The BrnT family toxin from Pseudomonadota posed a mixed chemical problem. The site on this target combined aromatic and aliphatic side chains with acidic ones and with accessible backbone groups, so a binder had to cover greasy surface without leaving the polar groups beside it stranded. All structures and binding effects described here were predicted by computation, and none was measured.

The target sequence: MIKFEWDSAKAAANIKKHGVSFEEAQTVFYDEFAIQFFDDDHSSDEERFLLLGMSTGARLLLVAHCEREAGHIIRIISARKATKRESTFYGK

The starting minibinder, 66 residues long: NKRKEMMERMQEYQKELRDLKQRLEENATEEIKEEGRKLIEFLEKQDYLSVPVQVGIEKLKELLAQ

Modelled complex:
Amino acid sequence: MIKFEWDSAKAAANIKKHGVSFEEAQTVFYDEFAIQFFDDDHSSDEERFLLLGMSTGARLLLVAHCEREAGHIIRIISARKATKRESTFYGK
Amino acid sequence: NKRKEMMERMQEYQKELRDLKQRLEENATEEIKEEGRKLIEFLEKQDYLSVPVQVGIEKLKELLAQ
Repeated sequence: MIKFEWDSAKAAANIKKHGVSFEEAQTVFYDEFAIQFFDDDHSSDEERFLLLGMSTGARLLLVAHCEREAGHIIRIISARKATKRESTFYGK
Repeated sequence: NKRKEMMERMQEYQKELRDLKQRLEENATEEIKEEGRKLIEFLEKQDYLSVPVQVGIEKLKELLAQ
């Protein structure tokens, strides 16, 4: 079972900055067509990933996250709507 | 390029899981269910699985439990 965690202050800031809740971002991880990438701009202690996928709110999102415990724990760092260019990677 | 190959392999596993799930939804035979169990067994022996693949496994397990 996959568990999700995040910093509540970052979640609040993300809503103000991007209009995306981390609760909505969490739903992207259940999109069967989601595409994961390595995020080259990573933290010093953990590998960072980007997940491109569709939320239950019918929006294509890019979700920055880290994986812990061999992927059993997902820490959501940020989430925003995908750009038009990024959308072209989805559904390939 | 080991990272690129790994991500491509994870995408192939996602596709296999999706295709098998769709086949089960269309026609839930014991043969297809057994294919599903074998695929899960194979995947769970891998040293690393991306989160999208792990989610695909969980969805297939839920379908098999119905």

In the starting model, the binder's helix 1 laid Arg3, Met6 and Met7 against target Phe38, while its Gln14, Arg18 and Lys21 engaged the target loop from Glu32 to Ala34. Tyr48, in a binder loop, hydrogen-bonded to target Glu67. Helix 3 added contacts through Val51, Gln54, Val55 and Lys59. Each variant was built on, and compared with, the best design so far, called the baseline.

## Variant 1: R3I

Introducing R3I gave a decline in predicted binding. Binder Arg3 had both rested on target Phe38 and formed a salt bridge with target Glu47. Isoleucine still touched both residues but had no charge to offer the carboxylate, which probably explained the cost. Other contacts shifted too: binder Met7 gained packing, while Met6 lost its contact with target Phe38 and binder Arg18 let go of target Glu32.

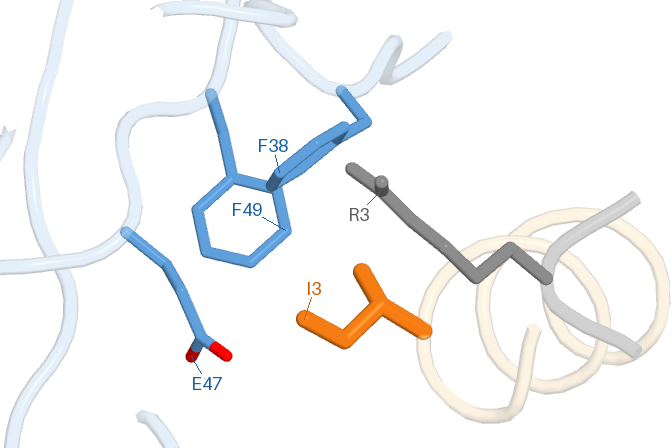
The R3I swap, with the old side chain in gray, the new one in orange, and target Phe38, Glu47 and Phe49 in blue. These views use one predicted model apiece and draw its polar contacts as dashes; a bond that most other predictions lack is treated as absent in the text.

## Variant 2: Y48F

For Y48F, the computed verdict was neutral. Removing the hydroxyl from this binder loop residue removed its hydrogen bond to target Glu67, and the bare ring settled against target Phe49. The new nonpolar contact may have offset the lost polar one. Tyrosine stayed in the baseline.

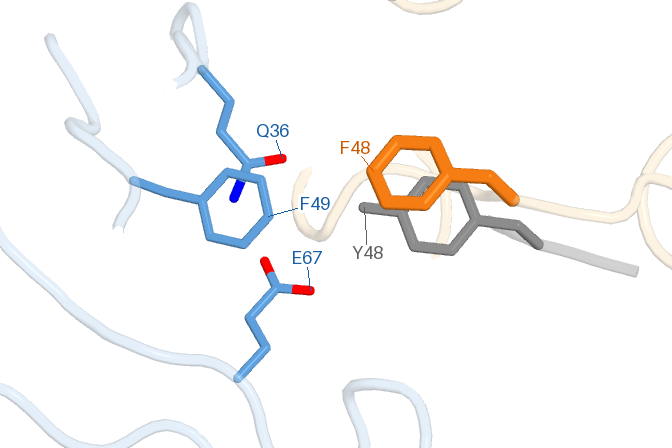
The Y48F swap, shown with target Gln36, Phe49 and Glu67.

## Variant 3: Q54H

The predicted effect of Q54H on binding was neutral. Gln54, on binder helix 3, had hydrogen-bonded to the backbone of target Ala70, whereas histidine only grazed target Ile2, Ala70, Gly71 and His72. This suggested that the original bond was worth little, as can happen when water competes for the same groups.

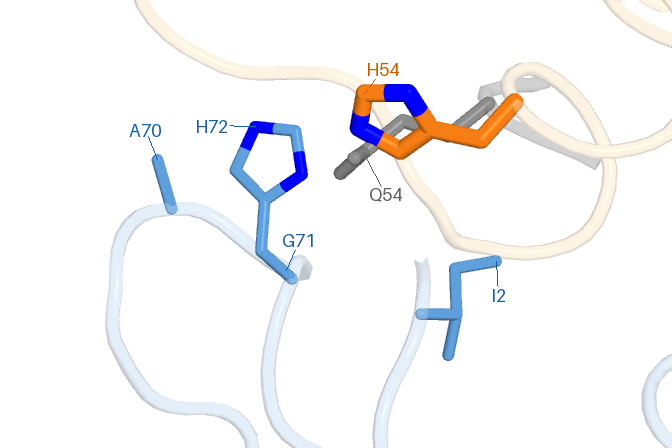
The Q54H swap, with target Ile2, Ala70, Gly71 and His72.

## Variant 4: V51A

In the V51A mutant, modelled binding was preserved. Binder Val51 had sat against target Phe29, Glu67, Gly71 and Ile74. Alanine kept the Phe29 and Ile74 contacts, and its backbone formed a hydrogen bond to Glu67. Farther along helix 3, Val55 reached target Ile2 and binder Glu58 bonded to the backbone of target Met1. Gains and losses apparently balanced, and the starting design remained the baseline.

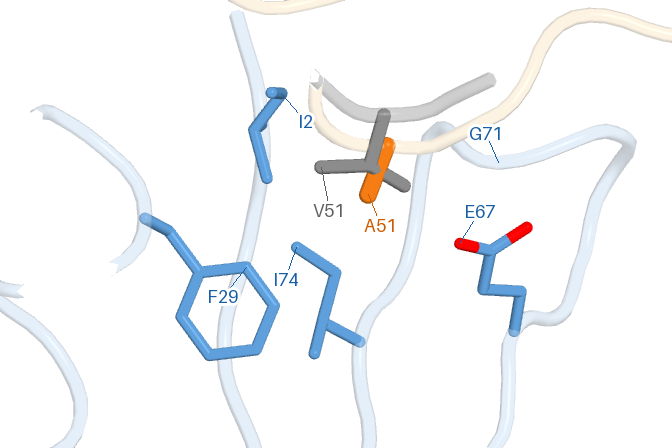
The V51A swap, with target Ile2, Phe29, Glu67, Gly71 and Ile74.

## Variant 5: R18Y

Introducing R18Y produced no real shift in predicted binding. Arg18, on binder helix 1, had lain against target Glu32 and Phe33 and hydrogen-bonded to the Glu32 backbone. Tyrosine gave up the bond and the charge but kept both packing contacts, where its broad ring may have made up the difference. The swap was not carried forward.

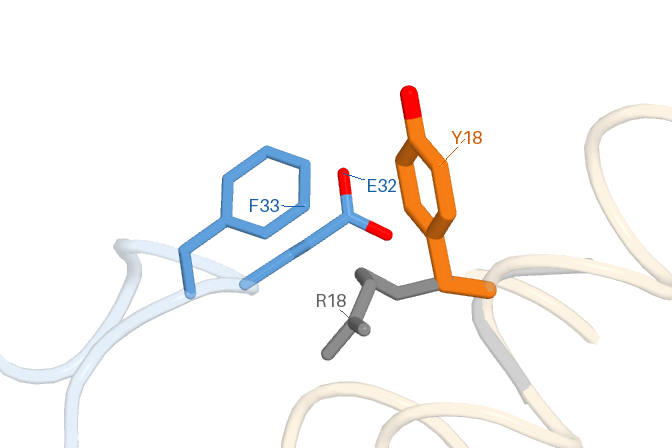
The R18Y swap beside target Glu32 and Phe33.

## Variant 6: Q14F+R18T

For Q14F+R18T, the verdict was a large predicted loss. Binder Gln14 had hydrogen-bonded to the backbone of target Glu32 and Ala34, and binder Arg18 had gripped the same loop. With both replaced, the binder could not be placed reliably on the target, so there were no new contacts to interpret. Phenylalanine's side chain cannot make glutamine's hydrogen bonds, which offered one plausible reason, but neither swap was tried alone.

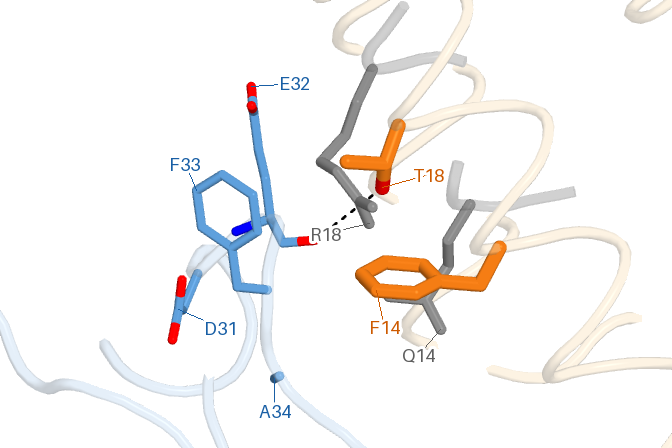
The Q14F+R18T swaps, with target Asp31, Glu32, Phe33 and Ala34.

## Variant 7: V51G+Q54N

The computed effect of V51G+Q54N on binding was favorable. Binder Gly51 surrendered valine's packing and made a backbone hydrogen bond to target Glu67. Binder Asn54, one carbon shorter than glutamine, bonded to the backbone of target Gly71 in place of Ala70 and leaned on target Ile2. Binder Tyr48 and Val55 gained packing on target Ala70 and Ile2, respectively, although binder Gln14 and Lys59 each lost a bond to the target backbone.

Smaller side chains may have let helix 3 seat more snugly. Alanine had made the same Glu67 bond without a gain, so that bond seemed insufficient by itself, and the credit belonged to the pair. Both swaps entered the baseline.

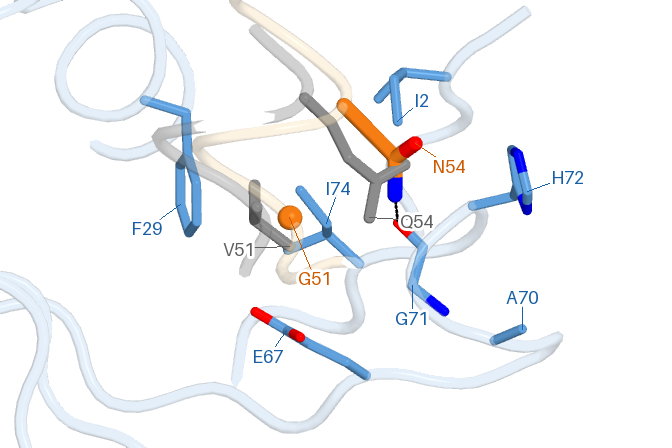
The V51G+Q54N swaps, with target Ile2, Phe29, Glu67, Ala70, Gly71, His72 and Ile74.

## Variant 8: R18K

In the R18K mutant, predicted binding was diminished. Lysine retained the positive charge and the contacts with target Glu32 and Phe33, but missed the hydrogen bond to the Glu32 backbone. Tyrosine had lost that bond harmlessly in the earlier baseline, so shape may also have mattered: arginine and tyrosine both end in a flat group, which lysine lacks.

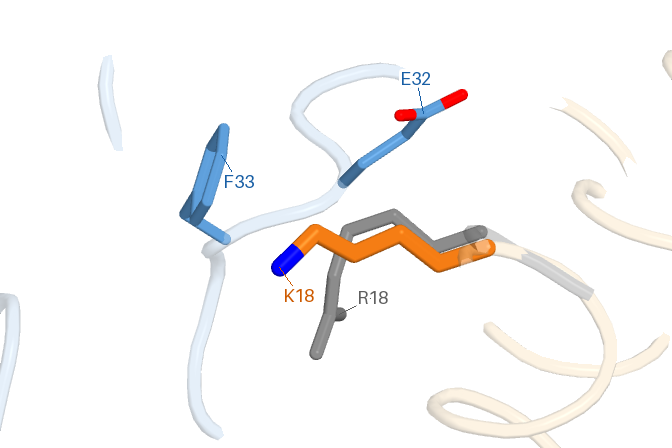
The R18K swap, shown with target Glu32 and Phe33.

## Variant 9: R18E

Introducing R18E brought a steep decline in modelled binding. The new carboxylate on the binder lay close to that of target Glu32, and both the backbone hydrogen bond and the contact with target Phe33 disappeared. Repulsion between like charges was the likely reason that glutamate cost more than lysine had.

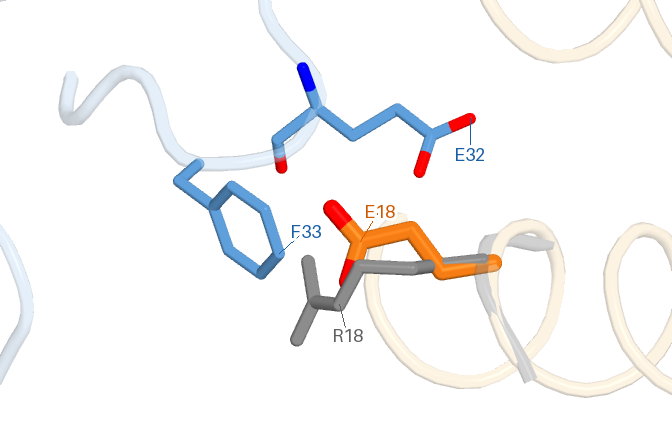
The R18E swap, with target Glu32 and Phe33.

## Variant 10: D47F+L49K

For D47F+L49K, the computed verdict was a large loss. Both binder loop positions lay at the fringe of the interface. Asp47 had brushed target Ala70, and phenylalanine found no lasting partner, while lysine, like Leu49 before it, only skimmed target Glu67, Ala70 and Gly71. These contacts did not explain the result. The pair may have disturbed the binder's own loop.

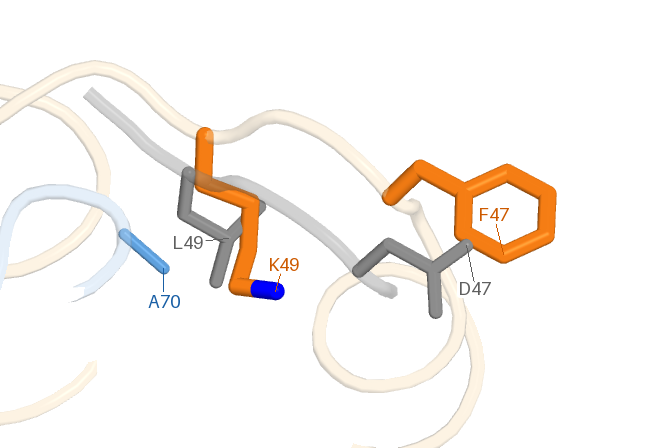
The D47F+L49K swaps, with target Ala70.

## Variant 11: R3S

The predicted effect of R3S on binding was detrimental. In this baseline, binder Arg3 formed salt bridges with both Asp40 and Glu47 of the target. Serine still touched target Phe38 but paired with neither acid. A greasy replacement and a small polar one had now both lost ground, which pointed to arginine's charge and reach as the useful features.

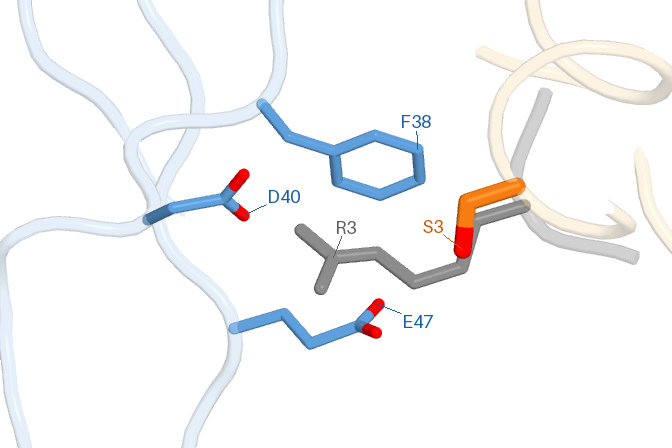
The R3S swap, with target Phe38, Asp40 and Glu47.

## Variant 12: K21I

In the K21I mutant, computed binding was weakened. Lys21, on binder helix 1, had lain along target Glu32 and formed a salt bridge with it. The shorter, uncharged isoleucine scarcely reached that residue, so the lost ion pair and packing were the probable cause.

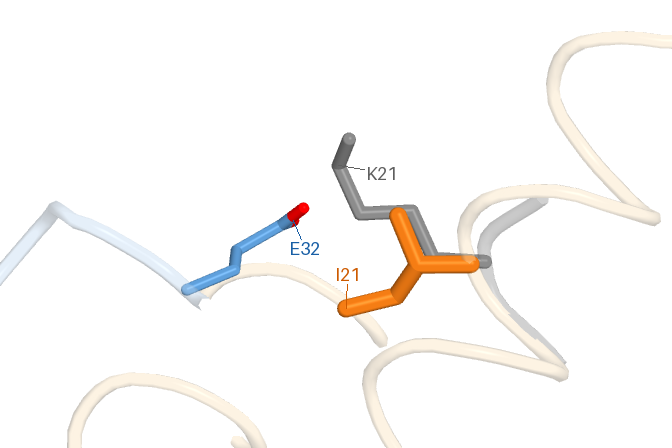
The K21I swap beside target Glu32.

## Variant 13: N54T

Introducing N54T lowered predicted binding. Threonine kept the contact with target Ile2 and added one with target His72, but lacked asparagine's hydrogen bond to the Gly71 backbone. Binder Tyr48 also came away from target Ala70, and binder Pro52 from target Gln36. Since Q54H had shed a hydrogen bond here without penalty, asparagine's advantage may have lain in its particular geometry and the surrounding fit it supported.

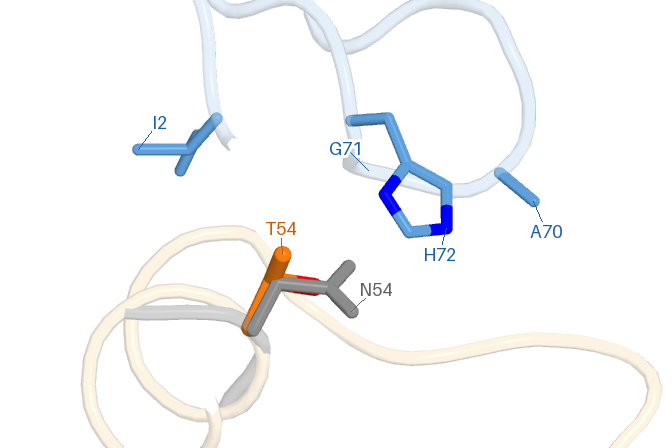
The N54T swap, with target Ile2, Ala70, Gly71 and His72.

## Variant 14: S50K

For S50K, the verdict was a heavy loss in modelled binding. Ser50, in the binder loop, had made only glancing contact with target Gln36, Glu67 and Gly71. Lysine pressed against target Gln36 and Phe49, while binder Arg3 lost its salt bridge to target Glu47 and binder Tyr48 its hydrogen bond to target Glu67. The long side chain seemed to crowd out existing interactions, so a positive charge was not automatically helpful on this acidic surface.

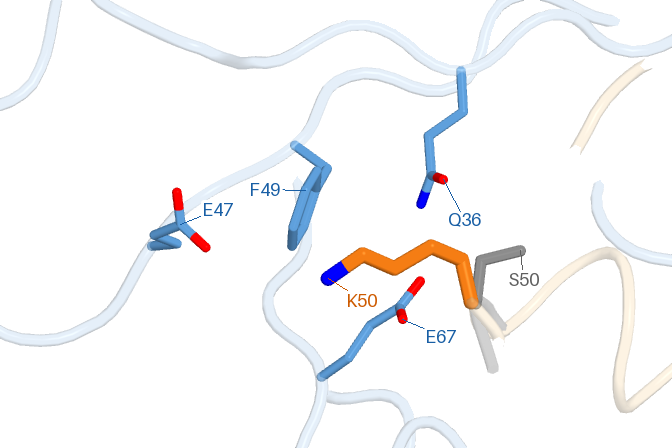
The S50K swap, with target Gln36, Glu47, Phe49 and Glu67.

## Variant 15: G56M

The predicted effect of G56M on binding was favorable. Gly56, on binder helix 3, had made no consistent contact, whereas methionine lay against target Glu32. Binder Pro52 also gained packing on target Phe29 and Leu51. Methionine may have filled unused space, and it favors a helix more than glycine does, which could have steadied this segment. The swap joined the baseline.

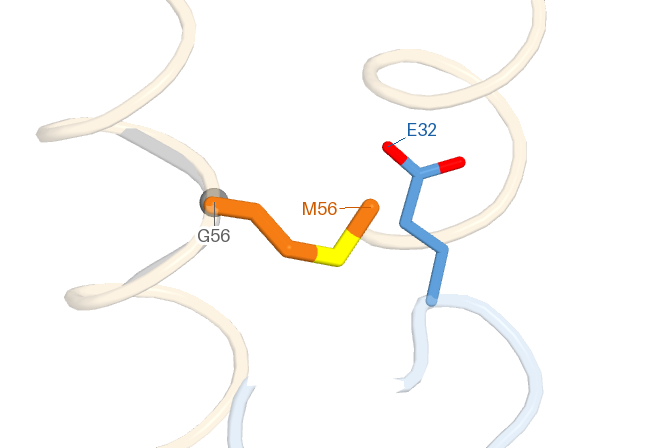
The G56M swap, shown with target Glu32.

## Variant 16: L49F

In the L49F mutant, predicted binding was sharply diminished. At binder position 49, phenylalanine grazed target Glu67, Ala70 and Gly71 just as leucine had, and binder Glu58 even gained a contact with target Ile2. The contacts therefore left the loss unexplained. Both variants that replaced Leu49 fared badly, which was consistent with a structural role within the binder.

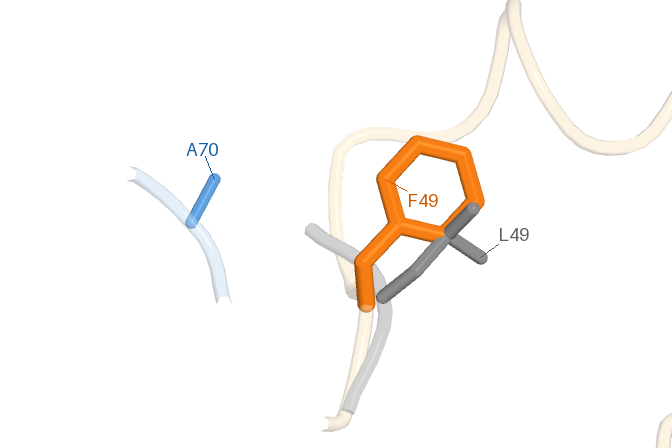
The L49F swap, with target Ala70.

## Variant 17: P52V

Introducing P52V gave an improvement in computed binding. On binder helix 3, valine met the same nonpolar target residues as proline, Phe29 and Leu51. The new hydrogen bonds appeared elsewhere, from binder Gln11 to the backbone of target Ala34 and from binder Tyr48 to target Gln36. Releasing proline's backbone constraint may have allowed a better overall fit while keeping the greasy patch covered. The swap was kept.

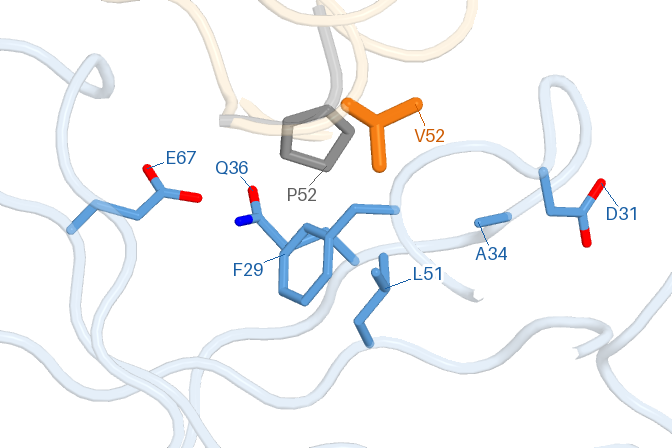
The P52V swap, with target Phe29, Asp31, Ala34, Gln36, Leu51 and Glu67.

## The final design

The best design carried V51G+P52V+Q54N+G56M. It was predicted to bind far better than the start, and its interface was modelled with confidence.

Its sequence: NKRKEMMERMQEYQKELRDLKQRLEENATEEIKEEGRKLIEFLEKQDYLSGVVNVMIEKLKELLAQ

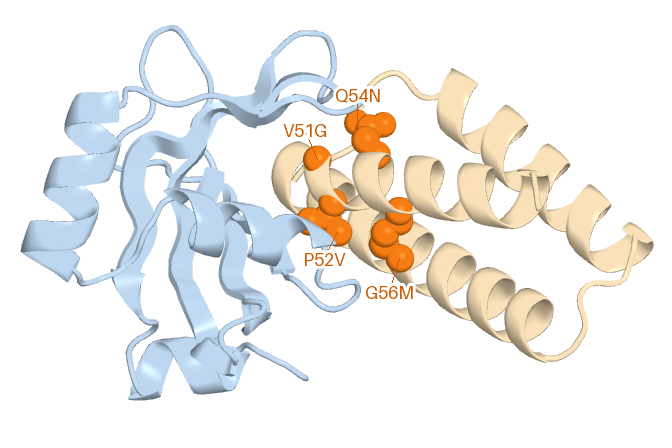
The whole final complex, with the target in pale blue, the binder in pale orange, and side chains that differ from the start as orange spheres.

## What this target wanted

On binder helix 1, the predictions favored long, positive side chains facing target acids: Arg3 for Asp40 and Glu47, and Lys21 for Glu32. Binder position 18 suited arginine and, in the starting design, tolerated tyrosine. Binder Met6 and Met7 covered target Phe38, and binder Gln11 and Gln14 bonded to the target's loop backbone, although none of these four was swapped on its own.

On helix 3, the predictions favored glycine at 51 together with asparagine at 54, valine at 52 over target Phe29 and Leu51, and methionine at 56. Binder Val55, Glu58 and Lys59, never varied, completed the contact around target Met1, Ile2 and Tyr30. Binder position 48 accepted tyrosine or phenylalanine when tested.

The models argued against removing the charge at binder position 3 or 21, placing lysine or especially glutamate at 18, and using threonine at 54. They strongly disfavored Q14F+R18T, and also the loop swaps D47F+L49K, L49F and S50K, even though the original loop residues hardly touched the target.